The target is the gamma subunit of the hydroxylase component of toluene-4-monooxygenase: MSAFPVHAAFEKDFLVQLVVVDLNDSMDQVAEKVAYHCVNRRVAPREGVMRVRKHRSTELFPRDMTIAESGLNPTEVIDVVFEE

The starting binder is a nanobody of 125 residues: AVQLQASGGGFVQPGGSLRLSCAASGFTFGILSMGWFRQAPGKEREFVSAIYWSGGSTYYADSVKGRFTISRDNSKNTVYLQMNSLRAEDTATYYCAAVRSYYDDSGRPDIDRYWGQGTQVTVSS

Predicted complex (target, then binder):
Amino acid sequence: MSAFPVHAAFEKDFLVQLVVVDLNDSMDQVAEKVAYHCVNRRVAPREGVMRVRKHRSTELFPRDMTIAESGLNPTEVIDVVFEE
Amino acid sequence: AVQLQASGGGFVQPGGSLRLSCAASGFTFGILSMGWFRQAPGKEREFVSAIYWSGGSTYYADSVKGRFTISRDNSKNTVYLQMNSLRAEDTATYYCAAVRSYYDDSGRPDIDRYWGQGTQVTVSS
Repeated sequence: MSAFPVHAAFEKDFLVQLVVVDLNDSMDQVAEKVAYHCVNRRVAPREGVMRVRKHRSTELFPRDMTIAESGLNPTEVIDVVFEE
Repeated sequence: AVQLQASGGGFVQPGGSLRLSCAASGFTFGILSMGWFRQAPGKEREFVSAIYWSGGSTYYADSVKGRFTISRDNSKNTVYLQMNSLRAEDTATYYCAAVRSYYDDSGRPDIDRYWGQGTQVTVSS
């Protein structure tokens, strides 16, 4: 297991949370792990595709890109947002 | 202004030890994590270790696991990196980093990462 901690800001959540992901996780898997901590707690469930980006970046990571491929470092701040 | 002050670098022989410290100033609340990165000449900066302020969970790069220990002093917003069994490949400039949440002038929450100045660690015979 290649534990990879990130600070994650989920769309419309007011808290940033520590989420531990894996180097082999795709961005879709990262988004699901982050959503697990937020949805049905502070954020209502929502339909739609979730995407991942570096905090405040205008560029979304490809959905099938892994953490290992992303160039992210442990402890980095990421956003999880819904695609329109 | 937020400042990170790193110290404790130096020259040491292989197998030796050093202890780095990093103190954060310019804020008293909002630290989410602190940690260390390093960069050798001609190489990419790489993660070394981090500690999360809530709960105190620690994380280490595989290359340093078992040899380096990160710890903190909650009362001083300070982290320490105890580096044992040092090897030539540990030679690098070591940078302290912190991730902090805050409220901007409009009262909105945000998060930033802050970097300190480097401290040189040289491991050589």

Numbering runs sequentially along each chain, not by an antibody scheme. Every structure and binding outcome here comes from prediction, not measurement.

The target site combines strand residues, including Pro5, His7, Leu18 and Val77, with loops at Asp13 to Val16, His55 to Arg56 and Asn73 to Glu76. At the start, binder Leu32, Ser33, Tyr52 and Val99 gather around target His7, while binder Tyr59 lies against target Pro5 and Val20. The nanobody's third binding loop, CDR3, reaches the target loops through Asp110, Ile111 and Arg113. Its framework residues Phe37 and Phe47 rest on target Asn73 and Pro74.

All replacements are in the binder. Each variant is compared with the parent sequence, meaning the best design so far.

## Variant 1

The variant with Leu32 to Lys and Arg113 to Tyr is predicted to bind less strongly than the parent sequence. Leu32 originally touches target His7, and Arg113 hydrogen-bonds to target Thr75 and the backbone of Pro74 and Thr75. Tyrosine probably cannot supply arginine's several hydrogen-bond donors, although the new complex is too uncertain to show this.

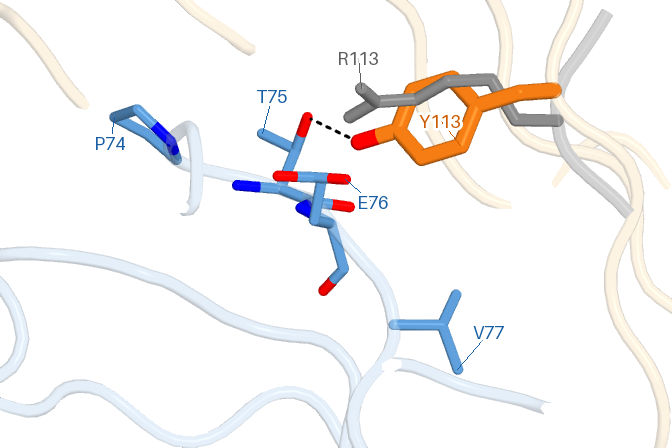
Arg113 to Tyr near target Pro74 through Val77, with the old side chain gray, the new one orange and target residues blue. The close-ups each come from a single predicted structure, whose polar contacts are dashed; a bond that most other predictions lack is treated as absent in the text.

## Variant 2

Carrying Asp110 to Arg and Ile111 to Leu, the binder is impaired in predicted binding. In the parent sequence, Asp110 hydrogen-bonds to target His55 and forms a salt bridge with Arg56, while Ile111 contacts target Val16 and Val77. No reliable placement emerges, but reversing the charge plausibly turns attraction into repulsion.

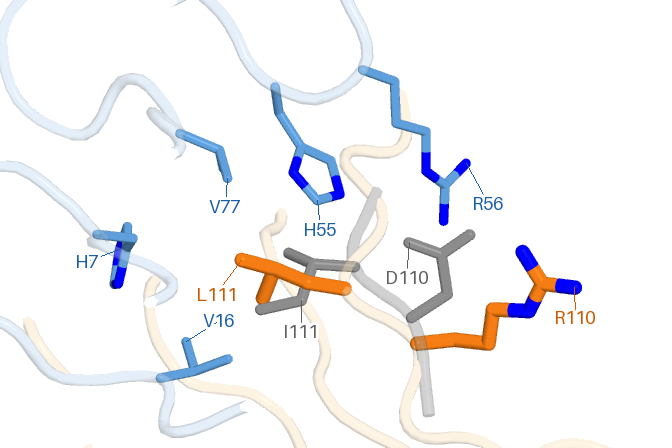
Asp110 to Arg and Ile111 to Leu, with target Val16, His55, Arg56 and Val77.

## Variant 3

With Leu32 to Thr and Asp110 to Leu, the nanobody is expected to bind far less tightly. Its position is uncertain, so the explanation rests on chemistry. Leucine cannot reproduce aspartate's polar bonds to target His55 and Arg56, and threonine offers target His7 less nonpolar surface.

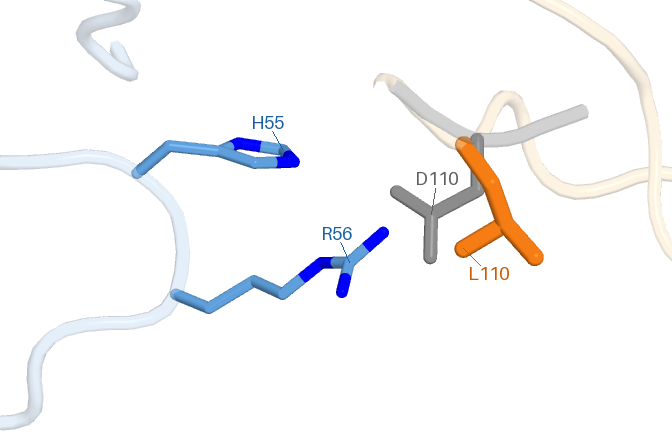
Asp110 to Leu beside target His55 and Arg56.

## Variant 4

It seems from the prediction that Leu32 to Thr with Val99 to Tyr weakens binding. Both original side chains lie against target His7. Shrinking one and enlarging the other may spoil the fit around that ring, though there is no dependable structure to confirm it.

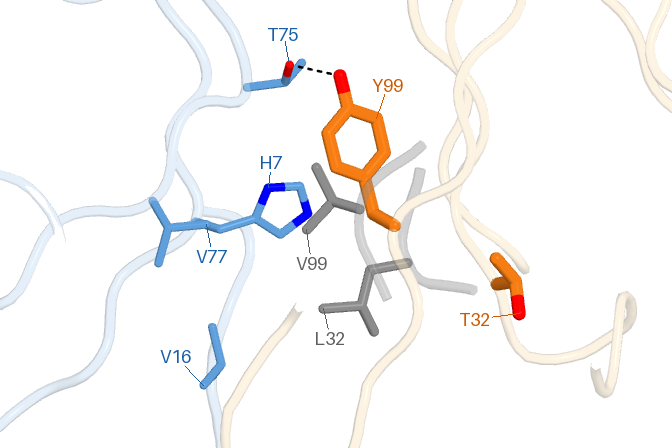
Leu32 to Thr and Val99 to Tyr, with target His7, Val16, Thr75 and Val77.

## Variant 5

Carrying Leu32 to Phe and Arg113 to Lys, the binder is greatly impaired in modelled binding and cannot be placed reliably. Lysine keeps the charge but lacks the branched group through which arginine bonds to target Pro74 and Thr75. Phenylalanine might also crowd target His7.

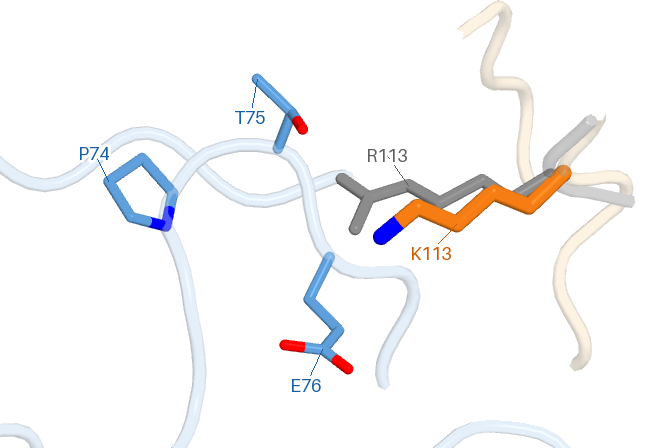
Arg113 to Lys, overlaid on the parent pose, near target Pro74, Thr75 and Glu76.

## Variant 6

The variant with Ser33 to Tyr and Tyr52 to Met is computed to bind less tightly, so the starting design remains the parent sequence. Ser33 hydrogen-bonds to target His7, and Tyr52 covers target Pro5, His7 and Leu18. The new contacts are unresolved, but a small hydroxyl group and a flat ring may each be hard to replace here.

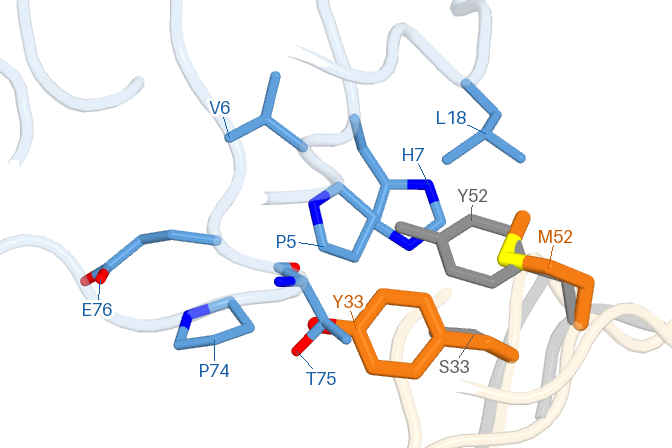
Ser33 to Tyr and Tyr52 to Met, overlaid on the parent pose, near target Pro5, His7 and Leu18.

## Variant 7

Tyr52 to Phe with Ser57 to Phe appears to strengthen predicted binding, and both replacements are carried forward. Phe52 keeps the contacts with target Pro5, His7 and Leu18 and adds Thr75. Where Ser57 has no consistent partner, Phe57 reaches target Pro5 and Leu18, so fuller burial of this nonpolar patch is a likely benefit. Elsewhere, the backbone of binder Ile111 gains a hydrogen bond to target Arg56, and binder Tyr59 leaves target Val20.

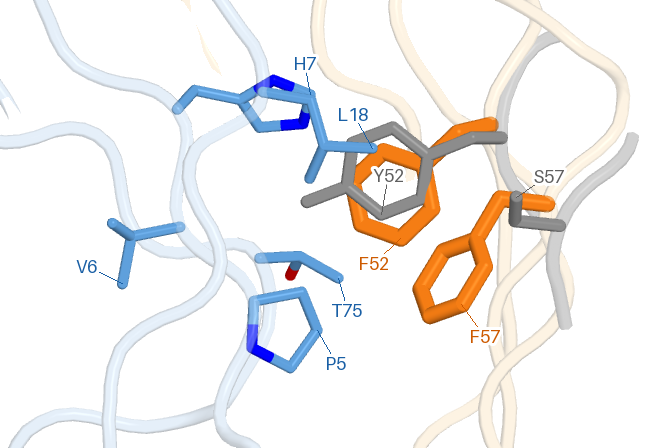
Tyr52 to Phe and Ser57 to Phe, with target Pro5, His7, Leu18 and Thr75.

## Variant 8

Carrying Phe29 to Ser and Asp112 to Glu, the binder is essentially unchanged in predicted binding, and neither replacement is kept. Position 29 has no lasting target contact either way. Glu112 loses aspartate's salt bridge to target Arg56, and the binder's Ile111 backbone bond to that residue also disappears, suggesting that both links are dispensable here.

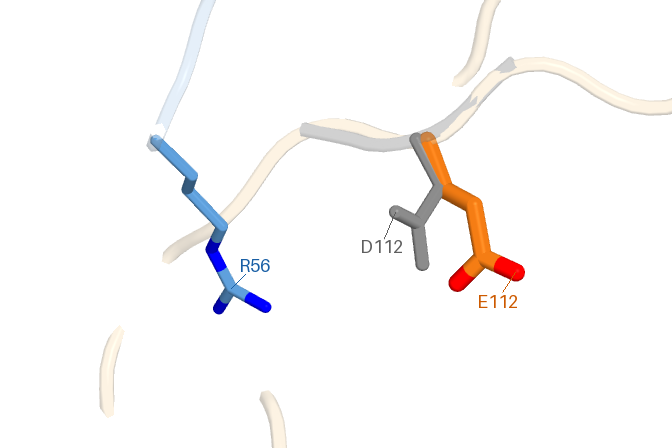
Asp112 to Glu beside target Arg56.

## Variant 9

The variant with Trp53 to Glu and Pro109 to Leu is expected to bind more tightly and becomes the parent sequence. Pro109 touches only target Phe14, whereas leucine spans the nonpolar stretch Phe14, Leu15 and Val16. Binder Tyr103 also gains a hydrogen bond to the target Phe14 backbone, and binder Ile111 meets target His55. Neither residue at 53 makes a stable contact, so leucine offers the more visible explanation, although the replacements are not tested separately.

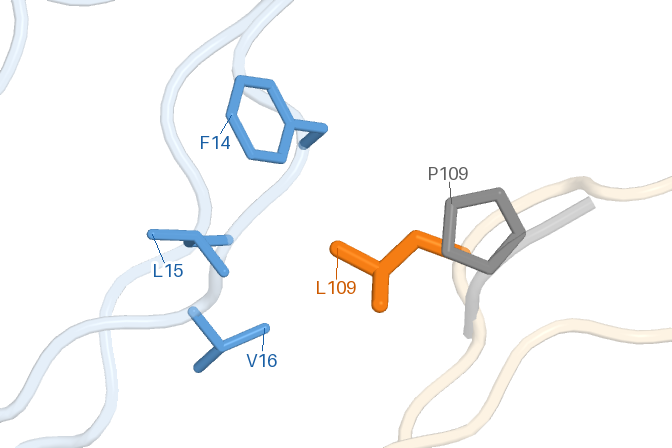
Pro109 to Leu beside target Phe14, Leu15 and Val16.

## Variant 10

It seems that Phe52 to Tyr with Phe57 to Ser makes modelled binding much weaker. This reverses variant 7. Tyr52 retains the same target neighbours as phenylalanine, but Ser57 gives up target Pro5 and Leu18. That points toward the ring at 57, without excluding a cost for the hydroxyl at 52. A new contact between binder Arg113 and target Glu76 does not compensate.

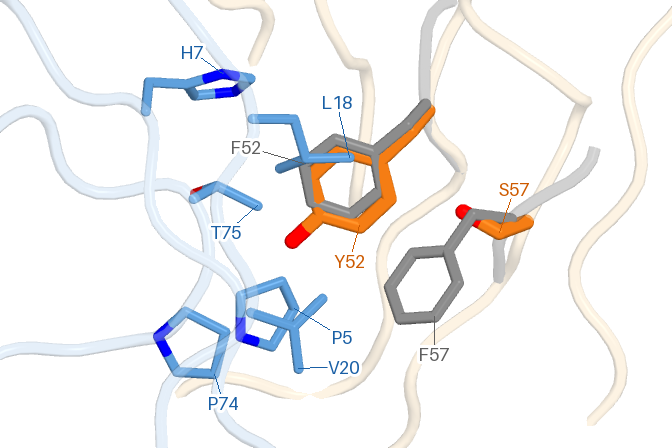
Phe52 to Tyr and Phe57 to Ser, with target Pro5, His7, Leu18 and Thr75.

## Variant 11

Carrying Ala50 to Thr and Asp110 to Tyr, the binder is severely impaired in predicted binding. Thr50 sits against target Thr75, which alanine only grazes, but Tyr110 trades the salt bridge with target Arg56 for a marginal contact. Binder Phe57 also loses target Pro5, and binder Leu109 loses target Leu15. As in variants 2 and 3, the missing negative charge is a plausible cause.

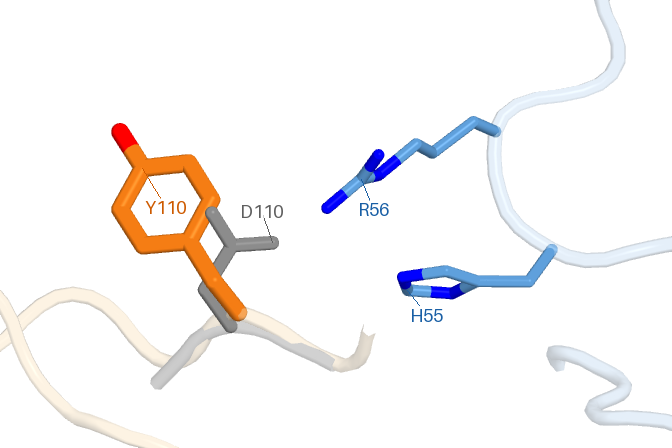
Asp110 to Tyr beside target His55 and Arg56.

## Variant 12

With Ser101 to Trp and Ile111 to Asn, the nanobody is computed to bind far less tightly. Ser101 brushes target Val16, while tryptophan finds no regular partner. Asn111 keeps target Val77 but loses Val16 and His55, and its polar amide may suit this spot poorly. Binder Phe37 leaves target Asn73, and binder Arg108 approaches the similarly charged target Arg56.

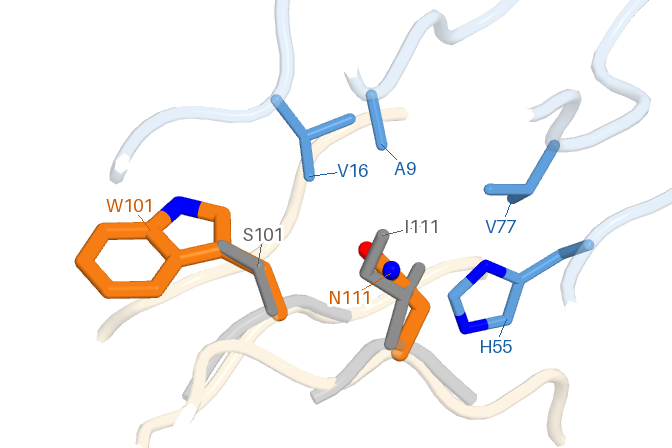
Ser101 to Trp and Ile111 to Asn, with target Val16, His55 and Val77.

## Variant 13

The variant with Leu109 to Tyr and Ile111 to Tyr seems, as modelled, to bind less strongly. Tyr111 preserves isoleucine's contacts, and its backbone hydrogen-bonds to target Arg56, as does binder Tyr102. However, Tyr109 abandons target Leu15 and Val16 and hardly reaches Phe14, whose backbone bond to binder Tyr103 is lost. The losses on this loop probably outweigh the gains.

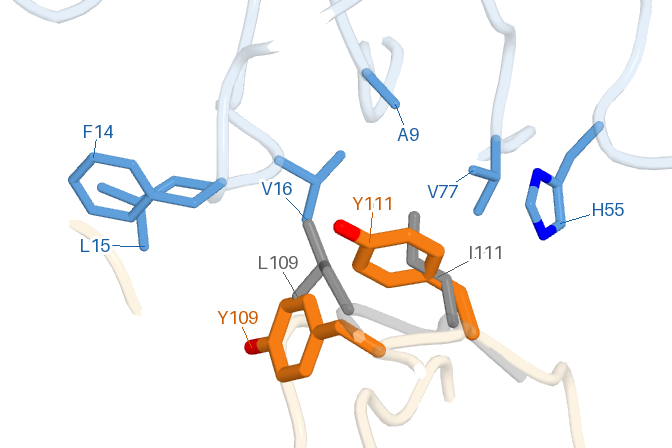
Leu109 to Tyr and Ile111 to Tyr, with target Phe14, Leu15, Val16, His55 and Val77.

## Variant 14

Carrying Phe52 to Tyr and Tyr103 to Trp, the binder is much poorer in predicted binding. Tyr52 keeps its packing and adds hydrogen bonds to the target backbone at Pro5 and Thr75. Trp103 rests on target Phe14 but no longer bonds to its backbone. That loss may matter, as may the cost of stripping water from the new hydroxyl. Extra hydrogen bonds need not bring a net gain.

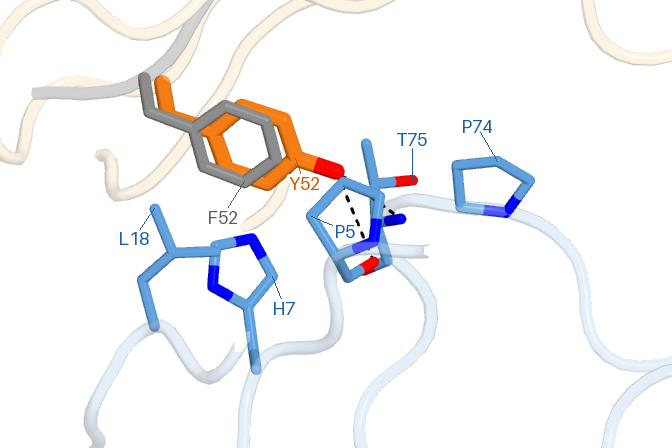
Phe52 to Tyr among target Pro5, His7, Leu18, Pro74 and Thr75.

## Variant 15

The variant with Arg108 to Ser and Ile111 to Ala is predicted to bind more tightly and becomes the parent sequence. Alanine gives up packing against target Val16 and His55, but keeps Val77 and hydrogen-bonds to His55 through its own backbone. Binder Ser101 now meets target Val16, and binder Arg113 forms a salt bridge with target Glu76, so the smaller side chain may let CDR3 settle better. Position 108 has no persistent contact before or after, though removing positive charge could ease the approach to target Arg56.

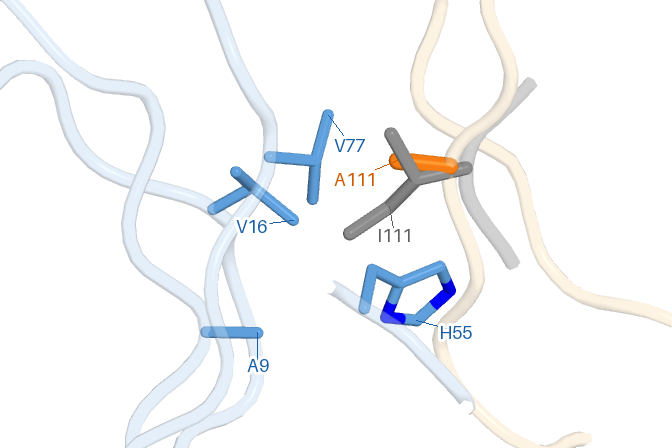
Ile111 to Ala among target Ala9, Val16, His55 and Val77.

## Variant 16

Leu32 to Pro with Tyr103 to Asn appears to weaken computed binding greatly, leaving no trustworthy arrangement. In the parent sequence, Leu32 contacts target His7 and Val16, and Tyr103 bonds to the target Phe14 backbone. Proline may distort the first binding loop, and asparagine may be too short to keep that bond.

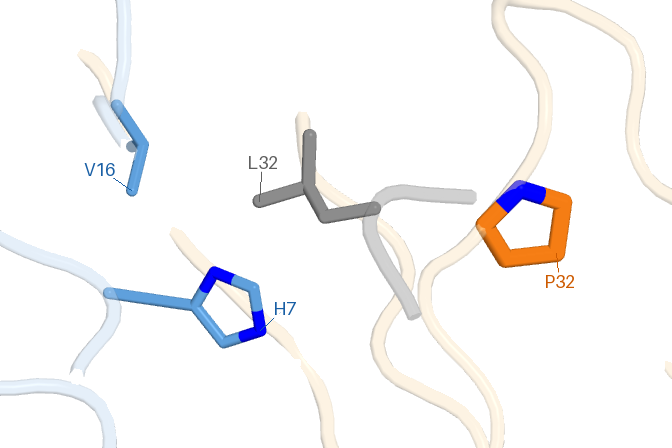
Leu32 to Pro, overlaid on the parent pose, near target His7 and Val16.

## Variant 17

Carrying Tyr59 to Phe and Arg113 to Ile, the binder is impaired in expected binding. Phe59 still touches target Ala3, Pro5 and Pro74 but loses the hydrogen bond to the Ala3 backbone. Ile113 forfeits the hydrogen bond to target Thr75 and the salt bridge to Glu76. These polar losses likely outweigh a new contact between binder Phe47 and target Thr75.

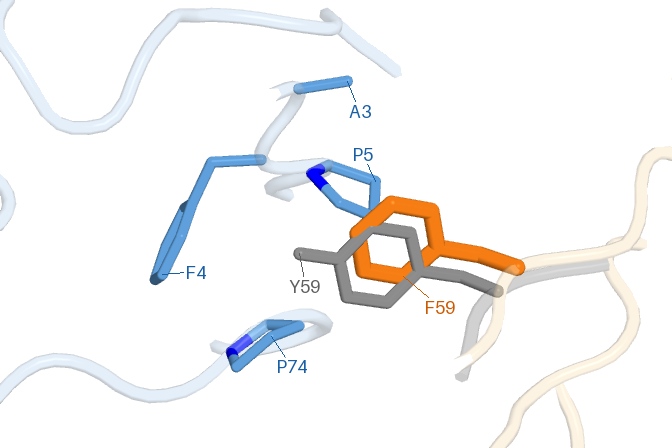
Tyr59 to Phe beside target Ala3, Phe4, Pro5 and Pro74.

## Variant 18

With Ser33 to Leu and Phe57 to Gln, the nanobody is predicted to bind far less tightly, and it sits differently on the target. Leu33 contacts target Pro5 and Pro74 in place of serine's hydrogen bond to His7, while Gln57 loses hold of target Pro5. Added bulk at 33, the missing ring at 57, or both could drive the shift.

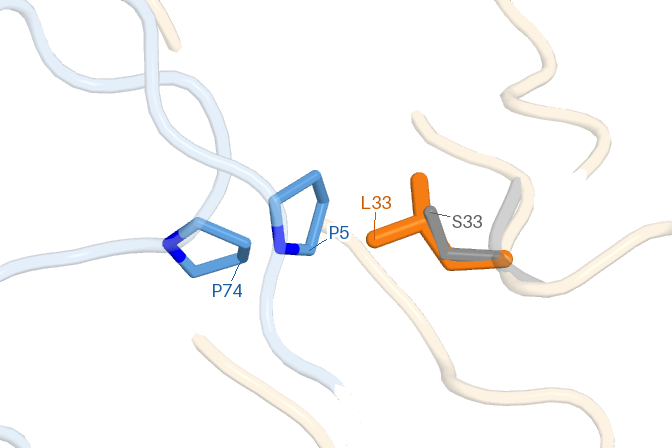
Ser33 to Leu near target Pro5 and Pro74, with the old binder overlaid on the new pose.

## Variant 19

It seems from the model that Leu109 to Ile with Ala111 to Lys makes binding much weaker, so neither is kept. The new geometry is uncertain. Isoleucine branches nearer the backbone and may fit target Phe14, Leu15 and Val16 less well, while lysine puts a long, charged chain where alanine meets target Val77.

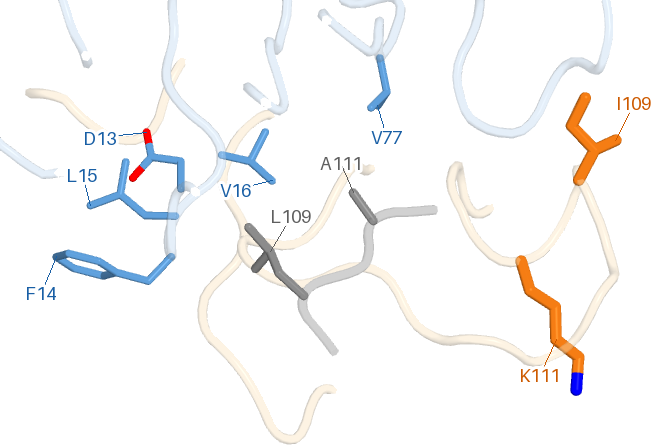
Leu109 to Ile and Ala111 to Lys, overlaid on the parent pose, near target Phe14, Leu15, Val16 and Val77.

## The resulting design

The best design overall is variant 15: AVQLQASGGGFVQPGGSLRLSCAASGFTFGILSMGWFRQAPGKEREFVSAIFESGGFTYYADSVKGRFTISRDNSKNTVYLQMNSLRAEDTATYYCAAVRSYYDDSGSLDADRYWGQGTQVTVSS

It carries Tyr52 to Phe, Trp53 to Glu, Ser57 to Phe, Arg108 to Ser, Pro109 to Leu and Ile111 to Ala. Its modelled interface is confident, and its predicted binding is far better than that of the starting design.

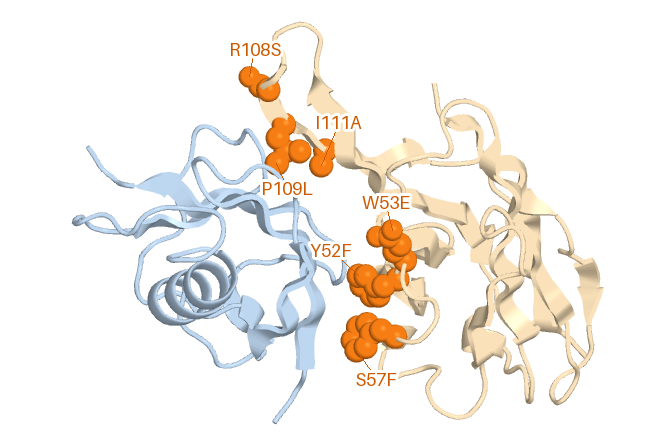
The whole final complex, with the target pale blue, the binder pale orange and the replaced side chains as orange spheres.

## What this target wants

The predictions favor nonpolar cover on two target patches. Binder Phe52 and Phe57 serve the strand surface around target Pro5, and binder Leu109 lies along target Phe14 to Val16. Around target His7, they favor keeping the binder's aliphatic Leu32 and Val99 and its small, hydrogen-bonding Ser33. A small alanine at binder position 111 suits target Val77, while framework Phe37 and Phe47, never varied, cover target Asn73 and Pro74.

The favored polar contacts pair binder Asp110 with target His55 and Arg56, and binder Arg113 with target Thr75 and Glu76. Binder Tyr59 and Tyr103 supply hydrogen bonds to the target backbone at Ala3 and Phe14. Binder Asp112 appears more tolerant of change.

The predictions disfavor replacing binder Leu32, Asp110 or Arg113, adding bulk at 33 or 99, restoring tyrosine at 52, or putting polar side chains at 57 or 111. Tyrosine and isoleucine also appear poor substitutes for Leu109. Because every variant changes two residues, each of these preferences is an inference from paired replacements and their modelled contacts.